Tuning a nanobody against a YgiT-type zinc finger protein

The target is a YgiT-type zinc finger protein, and the binder is a nanobody, a single antibody domain. The site has two main parts: a loop near the target's N-terminus that offers several hydrophobic side chains, and a neighboring group of strands with a backbone edge available for hydrogen bonding.

The target sequence: MQRKRKNMMDTCIWCKNSKLRDGETDIEVNIAGEVVIFPGIKCKICPECGEKYYDADSEQQKHIDEITHRLHTHYKSLHLRRKLSRSGDSLLLRIPRDVEREYGLNENIEVEISAYDKKKIIIEVV

The starting nanobody: EVQLVESGGGLVQPGGSLRLSCAASGSTSNIRGSAWYRQAPGKGRELVAGIKKDGDTGYADSVKGRFTISRDNAKNTLYLQMNSLRPEDTAVYYCAFFKRSLYVGFSFSYWGQGTLVTVSS

Modelled complex:
């Protein structure tokens, strides 16, 4: 366990002889179309150019990667594209298997359908 | 995702020369720059020499004219030629590669394990 290595990098590669300082910042990550904010991320910051340095093998980054992977998988399972199909005079939307499993849907479930605007149809399990 | 292995350190007398090598493997795309840092006991890792993707180099004032950084892109290897070595050059020397991060304004740093250079009579 190497969480005690404090005196990492002290000089900016981009700025000649500029001393880095310890800092914290929020990181904004786009995960499958959703903006997620990780607050208070520790890094080294160059006061001259603003570049932030982050040890790729840190425990902090491992936690961020784990969370990002979980969220990416979850959001991707919920952002599915499907073509409507036609049966006789009716249009059908086939519920994707991932959504069916996530919400425990089956033929005995009742839903409420409402229109939000010209682009959204909302289906709620009752 | 990037592994770095340094070599070439050792014991040398003042005025002597050493050549450090750093072999990079793994995912080496999107490298923005590479550098040698050094750390003496009780101090941070200070920049010795850097080389950017475009070939631009920079040196700490204390090593200018004595040290030369170079890169072999075909071998993914970074070098530091150290001439006219002095006792104050004694340190653990670390190879560092900097990749573009998905986080805006961040560089991911990757480090080797270090190689000891001792300059002593």
């Amino acid at each position: 366990m190497q969480r005690k290595r404090k005196n990492m990098m002290d000089t900016c590669i981009w700025c000649k002889n500029s001393k880095l300082r310890d800092g914290e910042t929020d990181i904004e990550v786009n995960i499958a179309g959703e903006v997620v904010i990780f607050p208070g991320i520790k890094c080294k910051i160059c006061p001259e150019c603003g570049e932030k340095y982050y040890d790729a093998d840190s425990e902090q980054q491992k936690h961020i990667d784990e969370i990002t992977h979980r969220l990416h998988t979850h959001y991707k399972s919920l952002h599915l594209r499907r073509k409507l199909s036609r049966s006789g005079d009716s249009l059908l939307l086939r519920i994707p298997r991932d959504v069916e499993r996530e919400y425990g849907l089956n033929e005995n479930i009742e839903v409420e359908i409402s229109a939000y605007d010209k682009k959204k149809i909302i289906i709620e399990v009752v | 995702e990037v592994q770095l292995v340094e070599s070439g350190g050792g014991l040398v007398q003042p005025g002597g020369s050493l050549r450090l090598s750093c072999a990079a493997s793994g995912s080496t795309s999107n490298i923005r720059g590479s550098a040698w840092y050094r750390q003496a006991p009780g101090k941070g890792r200070e920049l010795v020499a850097g080389i950017k993707k475009d070939g631009d180099t920079g040196y700490a004032d204390s090593v200018k004219g004595r040290f030369t950084i170079s890169r072999d892109n075909a071998k993914n290897t970074l070098y530091l030629q150290m001439n006219s070595l002095r006792p104050e050059d004694t340190a653990v020397y670390y190879c560092a590669f900097f990749k573009r991060s998905l986080y805006v304004g961040f560089s991911f740093s990757y480090w080797g394990q270090g190689t000891l250079v001792t300059v002593s009579s």

Residues are numbered sequentially along each chain, without an antibody numbering scheme. At the start, the nanobody's framework and its first two binding loops, CDR1 and CDR2, meet the target loop around Met9, Thr11, Ile13 and Trp14. Its third loop, CDR3, runs along the target backbone from Lys52 to Ala56.

Every structure and binding effect here is computed, not measured. Each round makes one or two changes to the parent sequence, meaning the best design so far, and compares the variant with it.

Is a variant with lysine in place of Arg32 and tyrosine in place of Phe98 worth pursuing? No, it is predicted to bind far worse. In the parent sequence, Arg32 rests against the target's Trp14 and forms a salt bridge with Glu51, while Phe98 sits among the target's Met9, Ile13 and Tyr53. The variant cannot be placed reliably on the target, so there are no new contacts to inspect, and this round cannot separate the two changes.

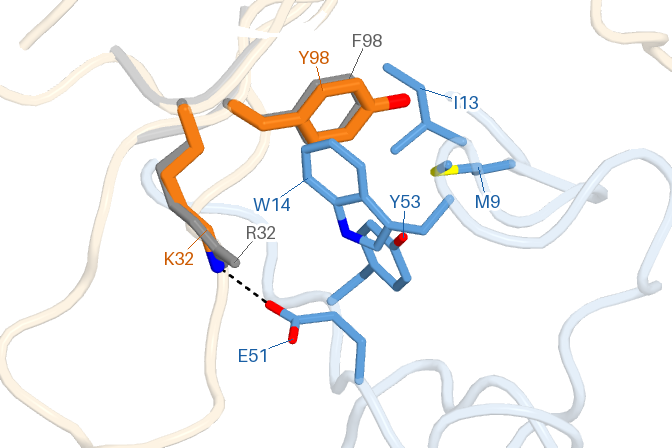
Lysine in place of Arg32 and tyrosine in place of Phe98, with old side chains in gray, new ones in orange, and the target's Met9, Ile13, Trp14, Glu51 and Tyr53 in blue. These views use one predicted model apiece and draw its polar contacts as dashes; a bond that most other predictions lack is treated as absent in the text.

Would threonine in place of Ser107 make binding weaker or stronger? Stronger, the prediction says. Like serine, this CDR3 threonine hydrogen bonds to the target's Glu51, pairs with the backbone of Lys52 and Tyr54, and lies against Tyr53. Its branched side chain favors an extended backbone, which may steady that pairing. Elsewhere, the binder's Lys64 no longer sits near the target's like-charged Lys16. Thr107 joins the parent sequence.

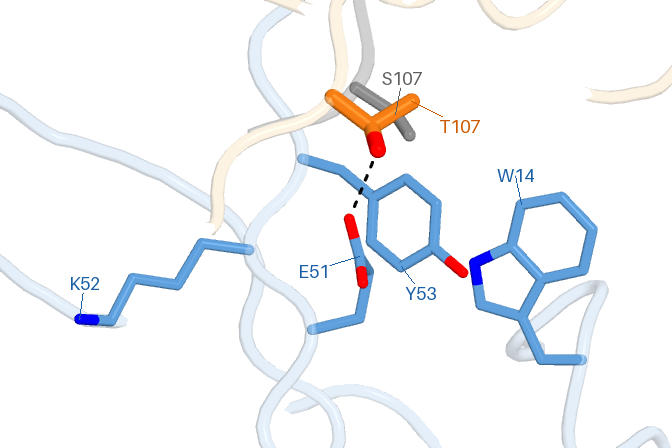
Threonine in place of Ser107, with the target's Glu51, Lys52 and Tyr53.

Is it neutral to put isoleucine in place of Arg32 and methionine in place of Ser34? Yes, predicted binding is about the same. In CDR1, isoleucine keeps the contact with the target's Trp14 but gives up the salt bridge to Glu51. The binder's Arg100 now pairs with that glutamate, which may compensate. Position 34 only grazes the target's Ile13 with either side chain. Neither change is kept.

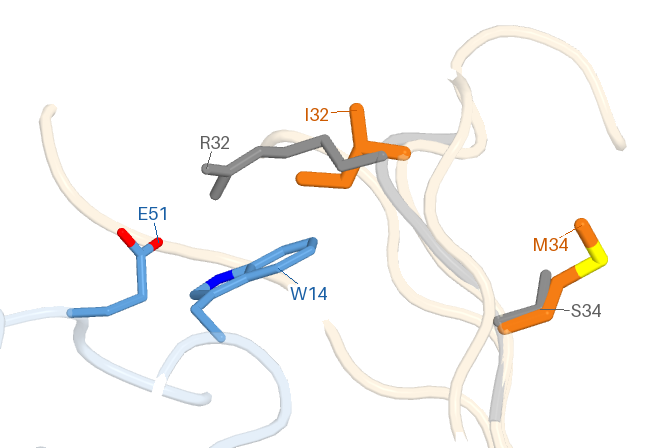
Isoleucine in place of Arg32 and methionine in place of Ser34, with the target's Trp14 and Glu51.

Do leucine in place of Ala35 and serine in place of Thr57 push affinity up or down? Down, and a long way, in the prediction. The small Ala35 of CDR1 fits against the target's Ile13. Leucine finds no lasting contact and the nanobody binds in a different pose, suggesting too little room for it. Position 57 in CDR2 stays marginal, brushing the target's Lys16 before and Trp14 after. The parent sequence stands.

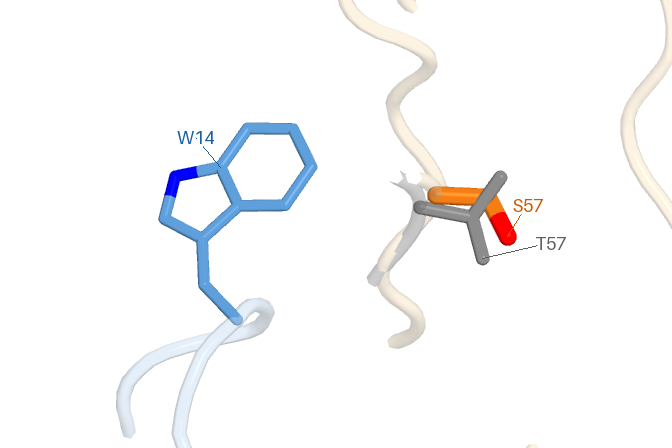
Serine in place of Thr57 near the target's Trp14, with the old binder laid onto the new pose.

Do aspartate in place of Thr57 and histidine in place of Tyr103 weaken or strengthen binding? They are predicted to weaken it. Tyr103 in CDR3 lies against the target's Ile27, Val29 and Tyr54 and hydrogen bonds to Gln61. The smaller histidine keeps only Ile27 and Val29, a plausible source of the loss. Asp57, despite its opposite charge, still just skims the target's Lys16. Both changes are dropped.

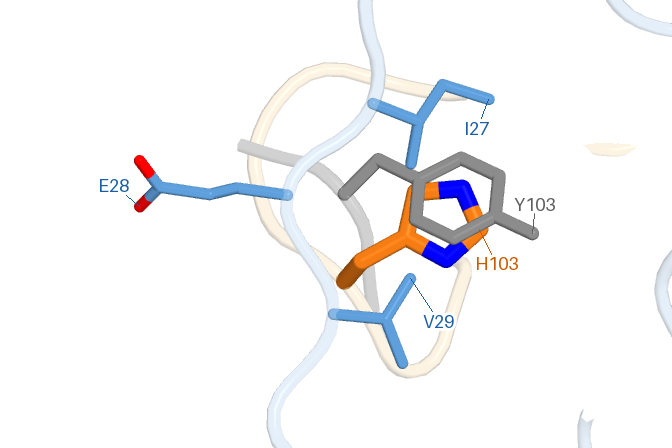
Histidine in place of Tyr103 with the target's Ile27, Glu28 and Val29, the old binder laid onto the new pose.

Is threonine in place of Tyr110 worth pursuing? No, modelled binding is far worse. Tyr110, at the end of CDR3, covers the target's Ala56. Threonine holds no stable contact there, and the nanobody takes up a different pose. A broad ring may help seat this end of the loop in a way a short side chain cannot. Tyr110 stays.

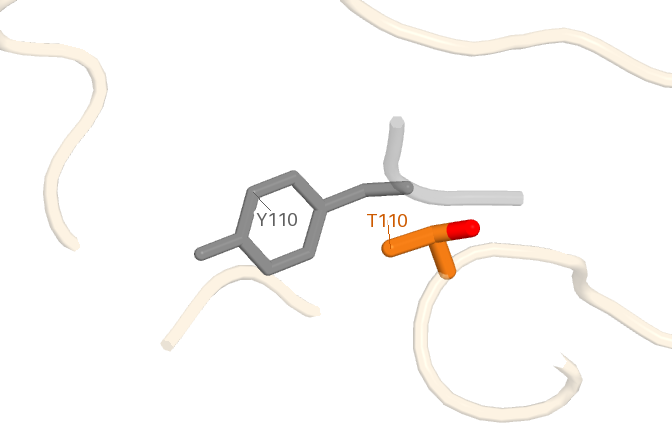
Threonine in place of Tyr110, with the old binder laid onto the new pose.

Would threonine in place of Ala35 give a weaker binder or a stronger one? Much weaker, by prediction. The contact with the target's Ile13 disappears and the pose shifts. The binder's framework residue Tyr37 also loses its packing against Met9 and Thr11 and its hydrogen bond to the Thr11 backbone. Taken with the leucine variant, this points to a space that suits alanine and little more, and Ala35 remains.

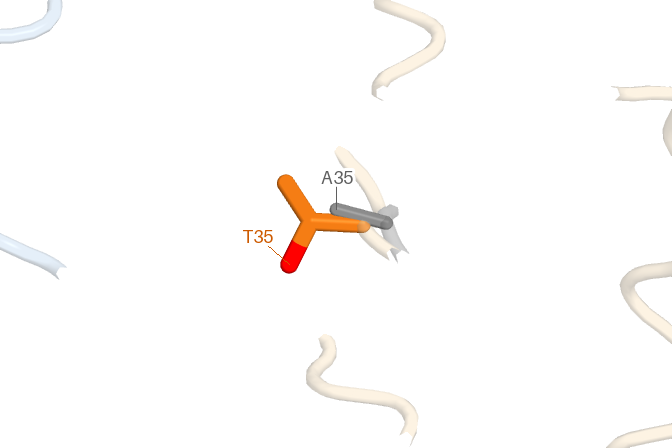
Threonine in place of Ala35, with the old binder laid onto the new pose.

Are asparagine in place of Tyr103 and alanine in place of Thr107 neutral for binding? No, the pair is predicted to be detrimental. Asparagine trades all of the tyrosine's contacts for a glancing touch on the target's Asp26, and the binder's Phe108 parts from Gln61. Ala107 preserves the backbone pairing and the contact with the target's Tyr53, but without a hydroxyl it can bond to Glu51 only through its backbone. Either change could contribute, and neither is kept.

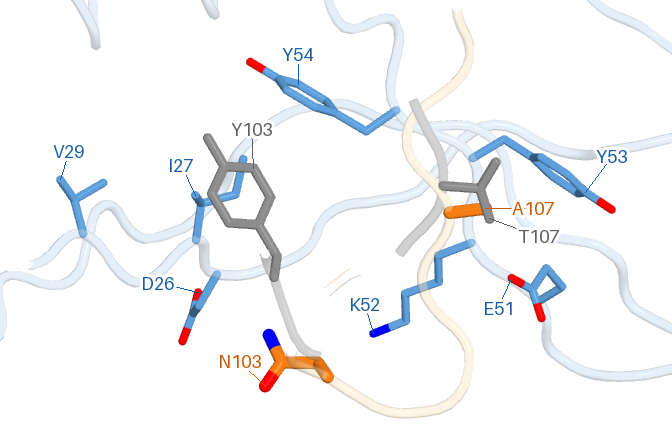
Asparagine in place of Tyr103 and alanine in place of Thr107, with the target's Asp26, Ile27, Val29 and Glu51 through Tyr54.

Which way does affinity move with asparagine in place of Ser109 and phenylalanine in place of Tyr110? Down, according to the calculation. Asn109 makes the same hydrogen bonds to the backbone of the target's Tyr54 and Ala56, and Phe110 still covers Ala56. The binder's Thr57 even gains a hydrogen bond to the target's Lys16. The contacts do not explain this loss, and the parent sequence is unchanged.

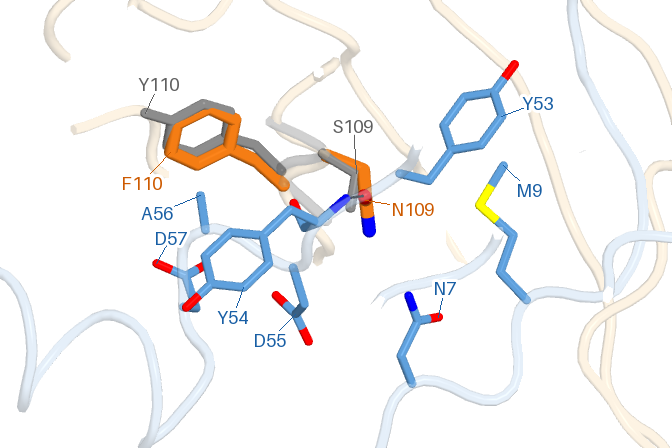
Asparagine in place of Ser109 and phenylalanine in place of Tyr110, with the target's Met9 and Tyr53 through Asp57.

Do proline in place of Phe98 and arginine in place of Tyr103 weaken or strengthen binding? They weaken it greatly in the prediction, and no trustworthy pose emerges. Two aromatic rings go at once, one from the target's Met9, Ile13 and Tyr53, the other from Ile27, Val29 and Tyr54. Proline also restricts the backbone and might distort the base of CDR3, though this pair alone cannot show that. The variant is set aside.

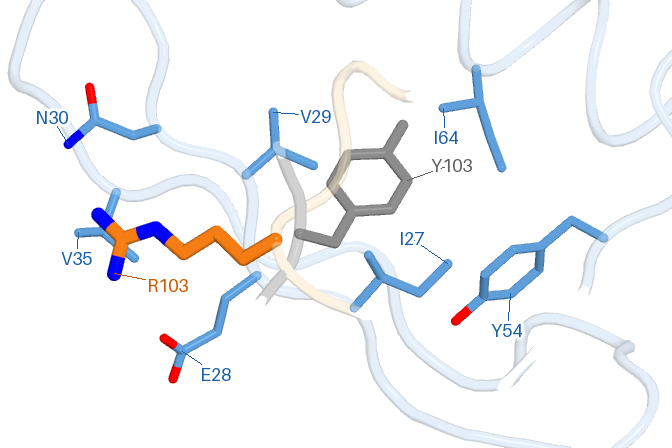
Arginine in place of Tyr103, with target residues including Ile27, Glu28, Val29 and Tyr54.

Is a variant with leucine in place of Tyr103 and arginine in place of Gly105 worth pursuing? No, it is expected to bind worse. Where glycine hardly met the target, Arg105 lies along Cys49, Gly50 and Glu51 and bonds to the backbones of Cys49 and Lys52. But Leu103 keeps none of the tyrosine's contacts, and the binder's Phe108 loses the target's Gln61. The gains apparently fail to cover the losses, so the parent sequence stands.

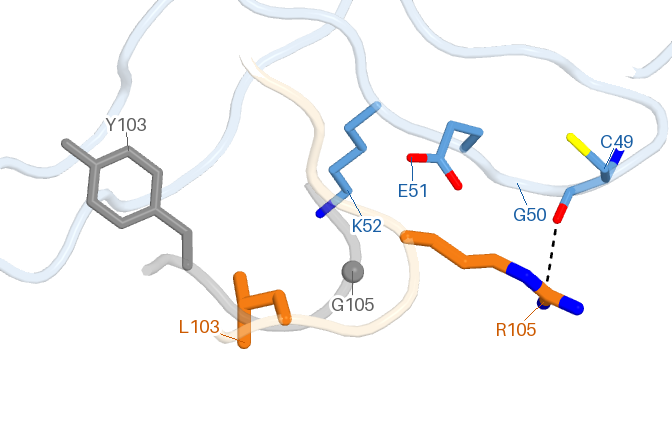
Leucine in place of Tyr103 and arginine in place of Gly105 with the target's Cys49 through Lys52, the old binder laid onto the new pose.

Would arginine in place of Tyr103 and valine in place of Phe106 make binding weaker or stronger? Stronger, as modelled. Arginine exchanges the tyrosine's contacts for a salt bridge with the target's Glu28, a pairing that histidine, asparagine and leucine did not make. Valine keeps the phenylalanine's contacts with the target's Thr25 and Lys52 while giving up Ile27 and Tyr54.

Nearby, the binder's Arg100 gains a salt bridge to Glu51, its Val104 meets Glu28, and its Trp111 makes a backbone hydrogen bond to Asp57, although its Phe108 leaves Gln61. Better charge matching with these acidic target residues may explain the gain, but the credit belongs to the pair. Both changes enter the parent sequence.

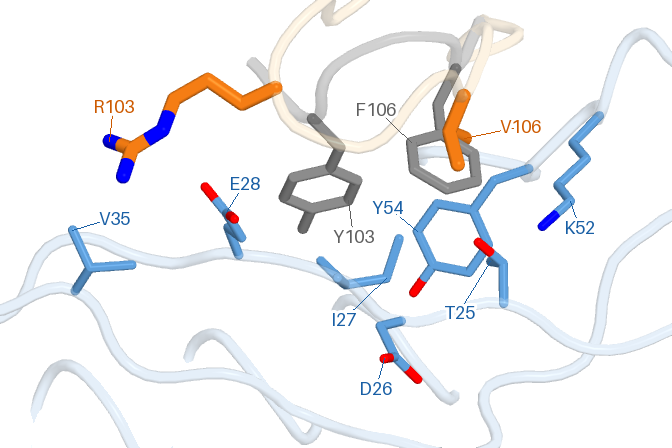
Arginine in place of Tyr103 and valine in place of Phe106, with the target's Thr25, Ile27, Glu28, Lys52 and Tyr54.

Is it neutral to put proline in place of the binder's Lys52 and leucine in place of Phe98? No, it is predicted to be highly detrimental. Pro52 in CDR2 still meets the target's Trp14, and Leu98 reaches Met9 and Ile13 but no longer Tyr53. The framework loosens too: Tyr37 loses its packing on the target's Thr11, and Arg45 its backbone bonds to Met8 and Asp10. Either change might unsettle the fit against this loop, and both are discarded.

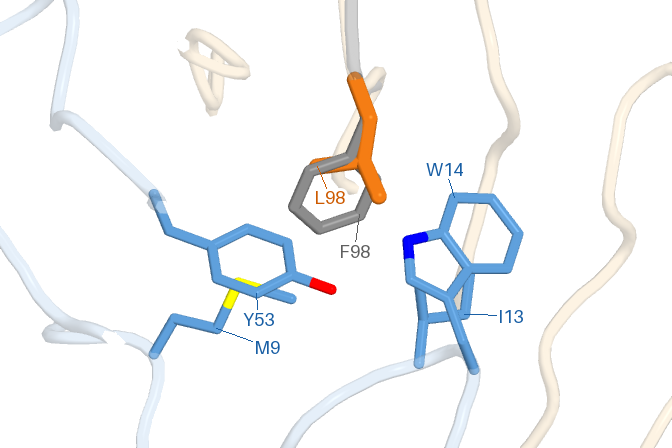
Leucine in place of Phe98, with the target's Met9, Ile13, Trp14 and Tyr53.

Does serine in place of Val106 push affinity up or down? Sharply down, in the prediction. Valine rests against the target's Thr25 and Lys52, whereas the serine variant has no dependable pose. Since phenylalanine and valine both sit on those residues, the position probably needs a hydrophobic side chain, whether to cover them or to shape CDR3. Val106 is retained.

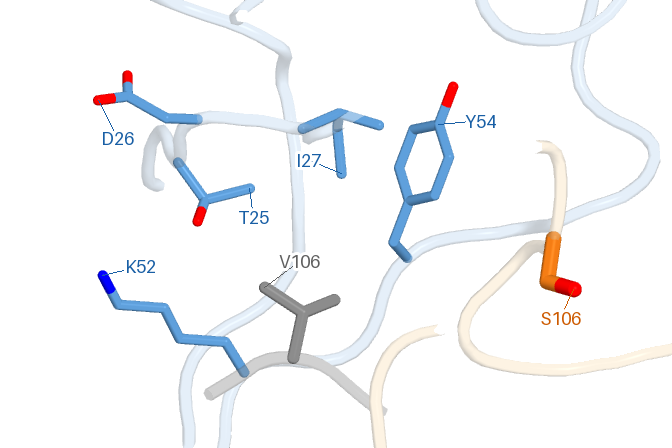
Serine in place of Val106 with the target's Thr25, Ile27, Lys52 and Tyr54, the variant laid onto the earlier design's pose.

Does tyrosine in place of Phe98, on its own, weaken or strengthen binding? It weakens predicted binding severely. The ring still touches the target's Met9, Ile13 and Tyr53, but the binder's Ala35 loses Ile13, and its Tyr37 loses both Met9 and the hydrogen bond to Thr11. The added hydroxyl seems to disturb a snug, largely hydrophobic cluster. It may also account for the first round's result, though that used a different parent sequence. Phe98 stays.

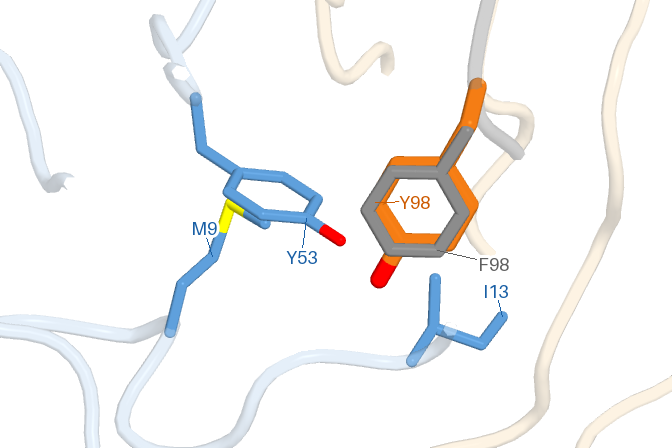
Tyrosine in place of Phe98, with the target's Met9, Ile13 and Tyr53.

Is a variant with phenylalanine in place of Ser29 and serine in place of Val104 worth pursuing? Yes, it is predicted to bind better. Position 29 in CDR1 has no persistent contact with the target before or after, and Ser104 gives up the valine's contact with the target's Glu28. The contacts do not explain the gain, and an effect on loop shape is only a guess. Both changes are carried into the parent sequence.

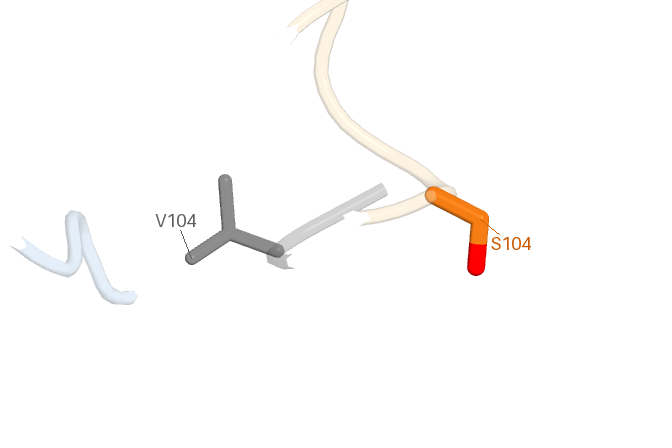
Serine in place of Val104, with the old binder laid onto the new pose.

Would alanine in place of Gly33 and asparagine in place of Gly58 make binding weaker or stronger? Probably neither, as the predictions are roughly equal. Both glycines make only faint contact. Ala33 now presses on the target's Trp14, and Asn58 hydrogen bonds to the backbone of Ile13. However, the binder's Arg32 loses its own contact with Trp14, which may offset the additions. The changes are not adopted.

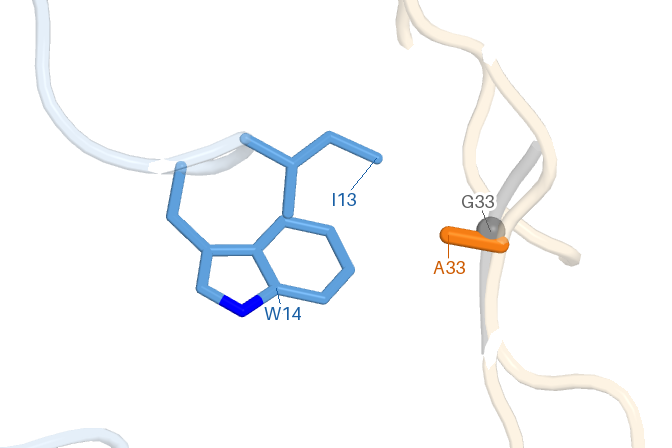
Alanine in place of Gly33, with the target's Ile13 and Trp14.

Are tyrosine in place of Leu102 and valine in place of Ser109 neutral for binding? Yes, about neutral as computed. Position 102 has no settled contact either way. Val109 keeps the backbone pairing with the target's Tyr54 and Ala56 and adds packing against Met8, Met9 and Tyr53, but loses the serine's extra hydrogen bond to Tyr54. It looks like an even trade, and the parent sequence stays as it is.

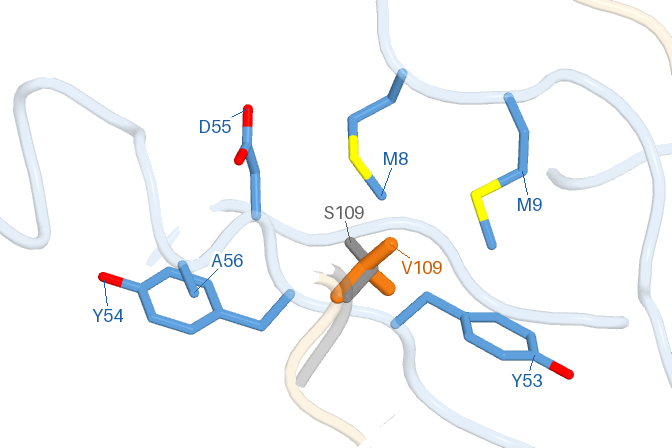
Valine in place of Ser109, with the target's Met8, Met9 and Tyr53 through Ala56.

The best design overall therefore carries Phe29, Arg103, Ser104, Val106 and Thr107. It is predicted to bind far better than the starting nanobody, and its interface is modelled with confidence.

The final sequence: EVQLVESGGGLVQPGGSLRLSCAASGSTFNIRGSAWYRQAPGKGRELVAGIKKDGDTGYADSVKGRFTISRDNAKNTLYLQMNSLRPEDTAVYYCAFFKRSLRSGVTFSYWGQGTLVTVSS

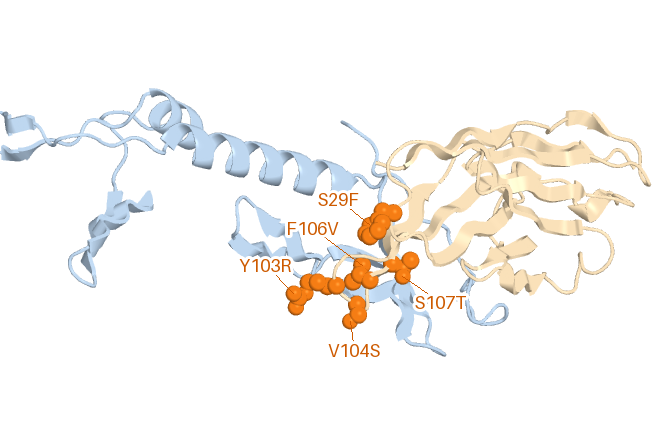
The whole final complex, with the target in pale blue, the binder in pale orange, and side chains that differ from the start as orange spheres.

Against the target's N-terminal loop, the predictions favor a close hydrophobic fit. The binder's Ala35 and Phe98 share Ile13, while its Tyr37, Leu47 and Trp111 cover Met9 and Thr11 between them. Its Arg45 bonds to the loop's backbone, and its Arg32 and Lys52 lean on Trp14. Position 35 does best small, and position 98 does best as phenylalanine. Position 32 looks more forgiving, at least when another arginine takes over the target's Glu51.

Along the strands, they favor an extended CDR3 whose residues 107 and 109 pair with the target backbone. Threonine is preferred at 107, serine or apparently valine serves at 109, and the rings of Phe108 and Tyr110 cover the target's Ala56. Arginine at 103, reaching the target's Glu28, is favored together with valine at 106. That position seems to need a hydrophobic side chain, even though it is not among the final model's clear contacts. Phe29 and Ser104 are favored as a pair, for no visible reason.

The predictions argue against extra bulk at 35, a hydroxyl on the ring at 98, small polar residues at 106 or 110, and giving up the tyrosine's contacts at 103 without a salt bridge in return.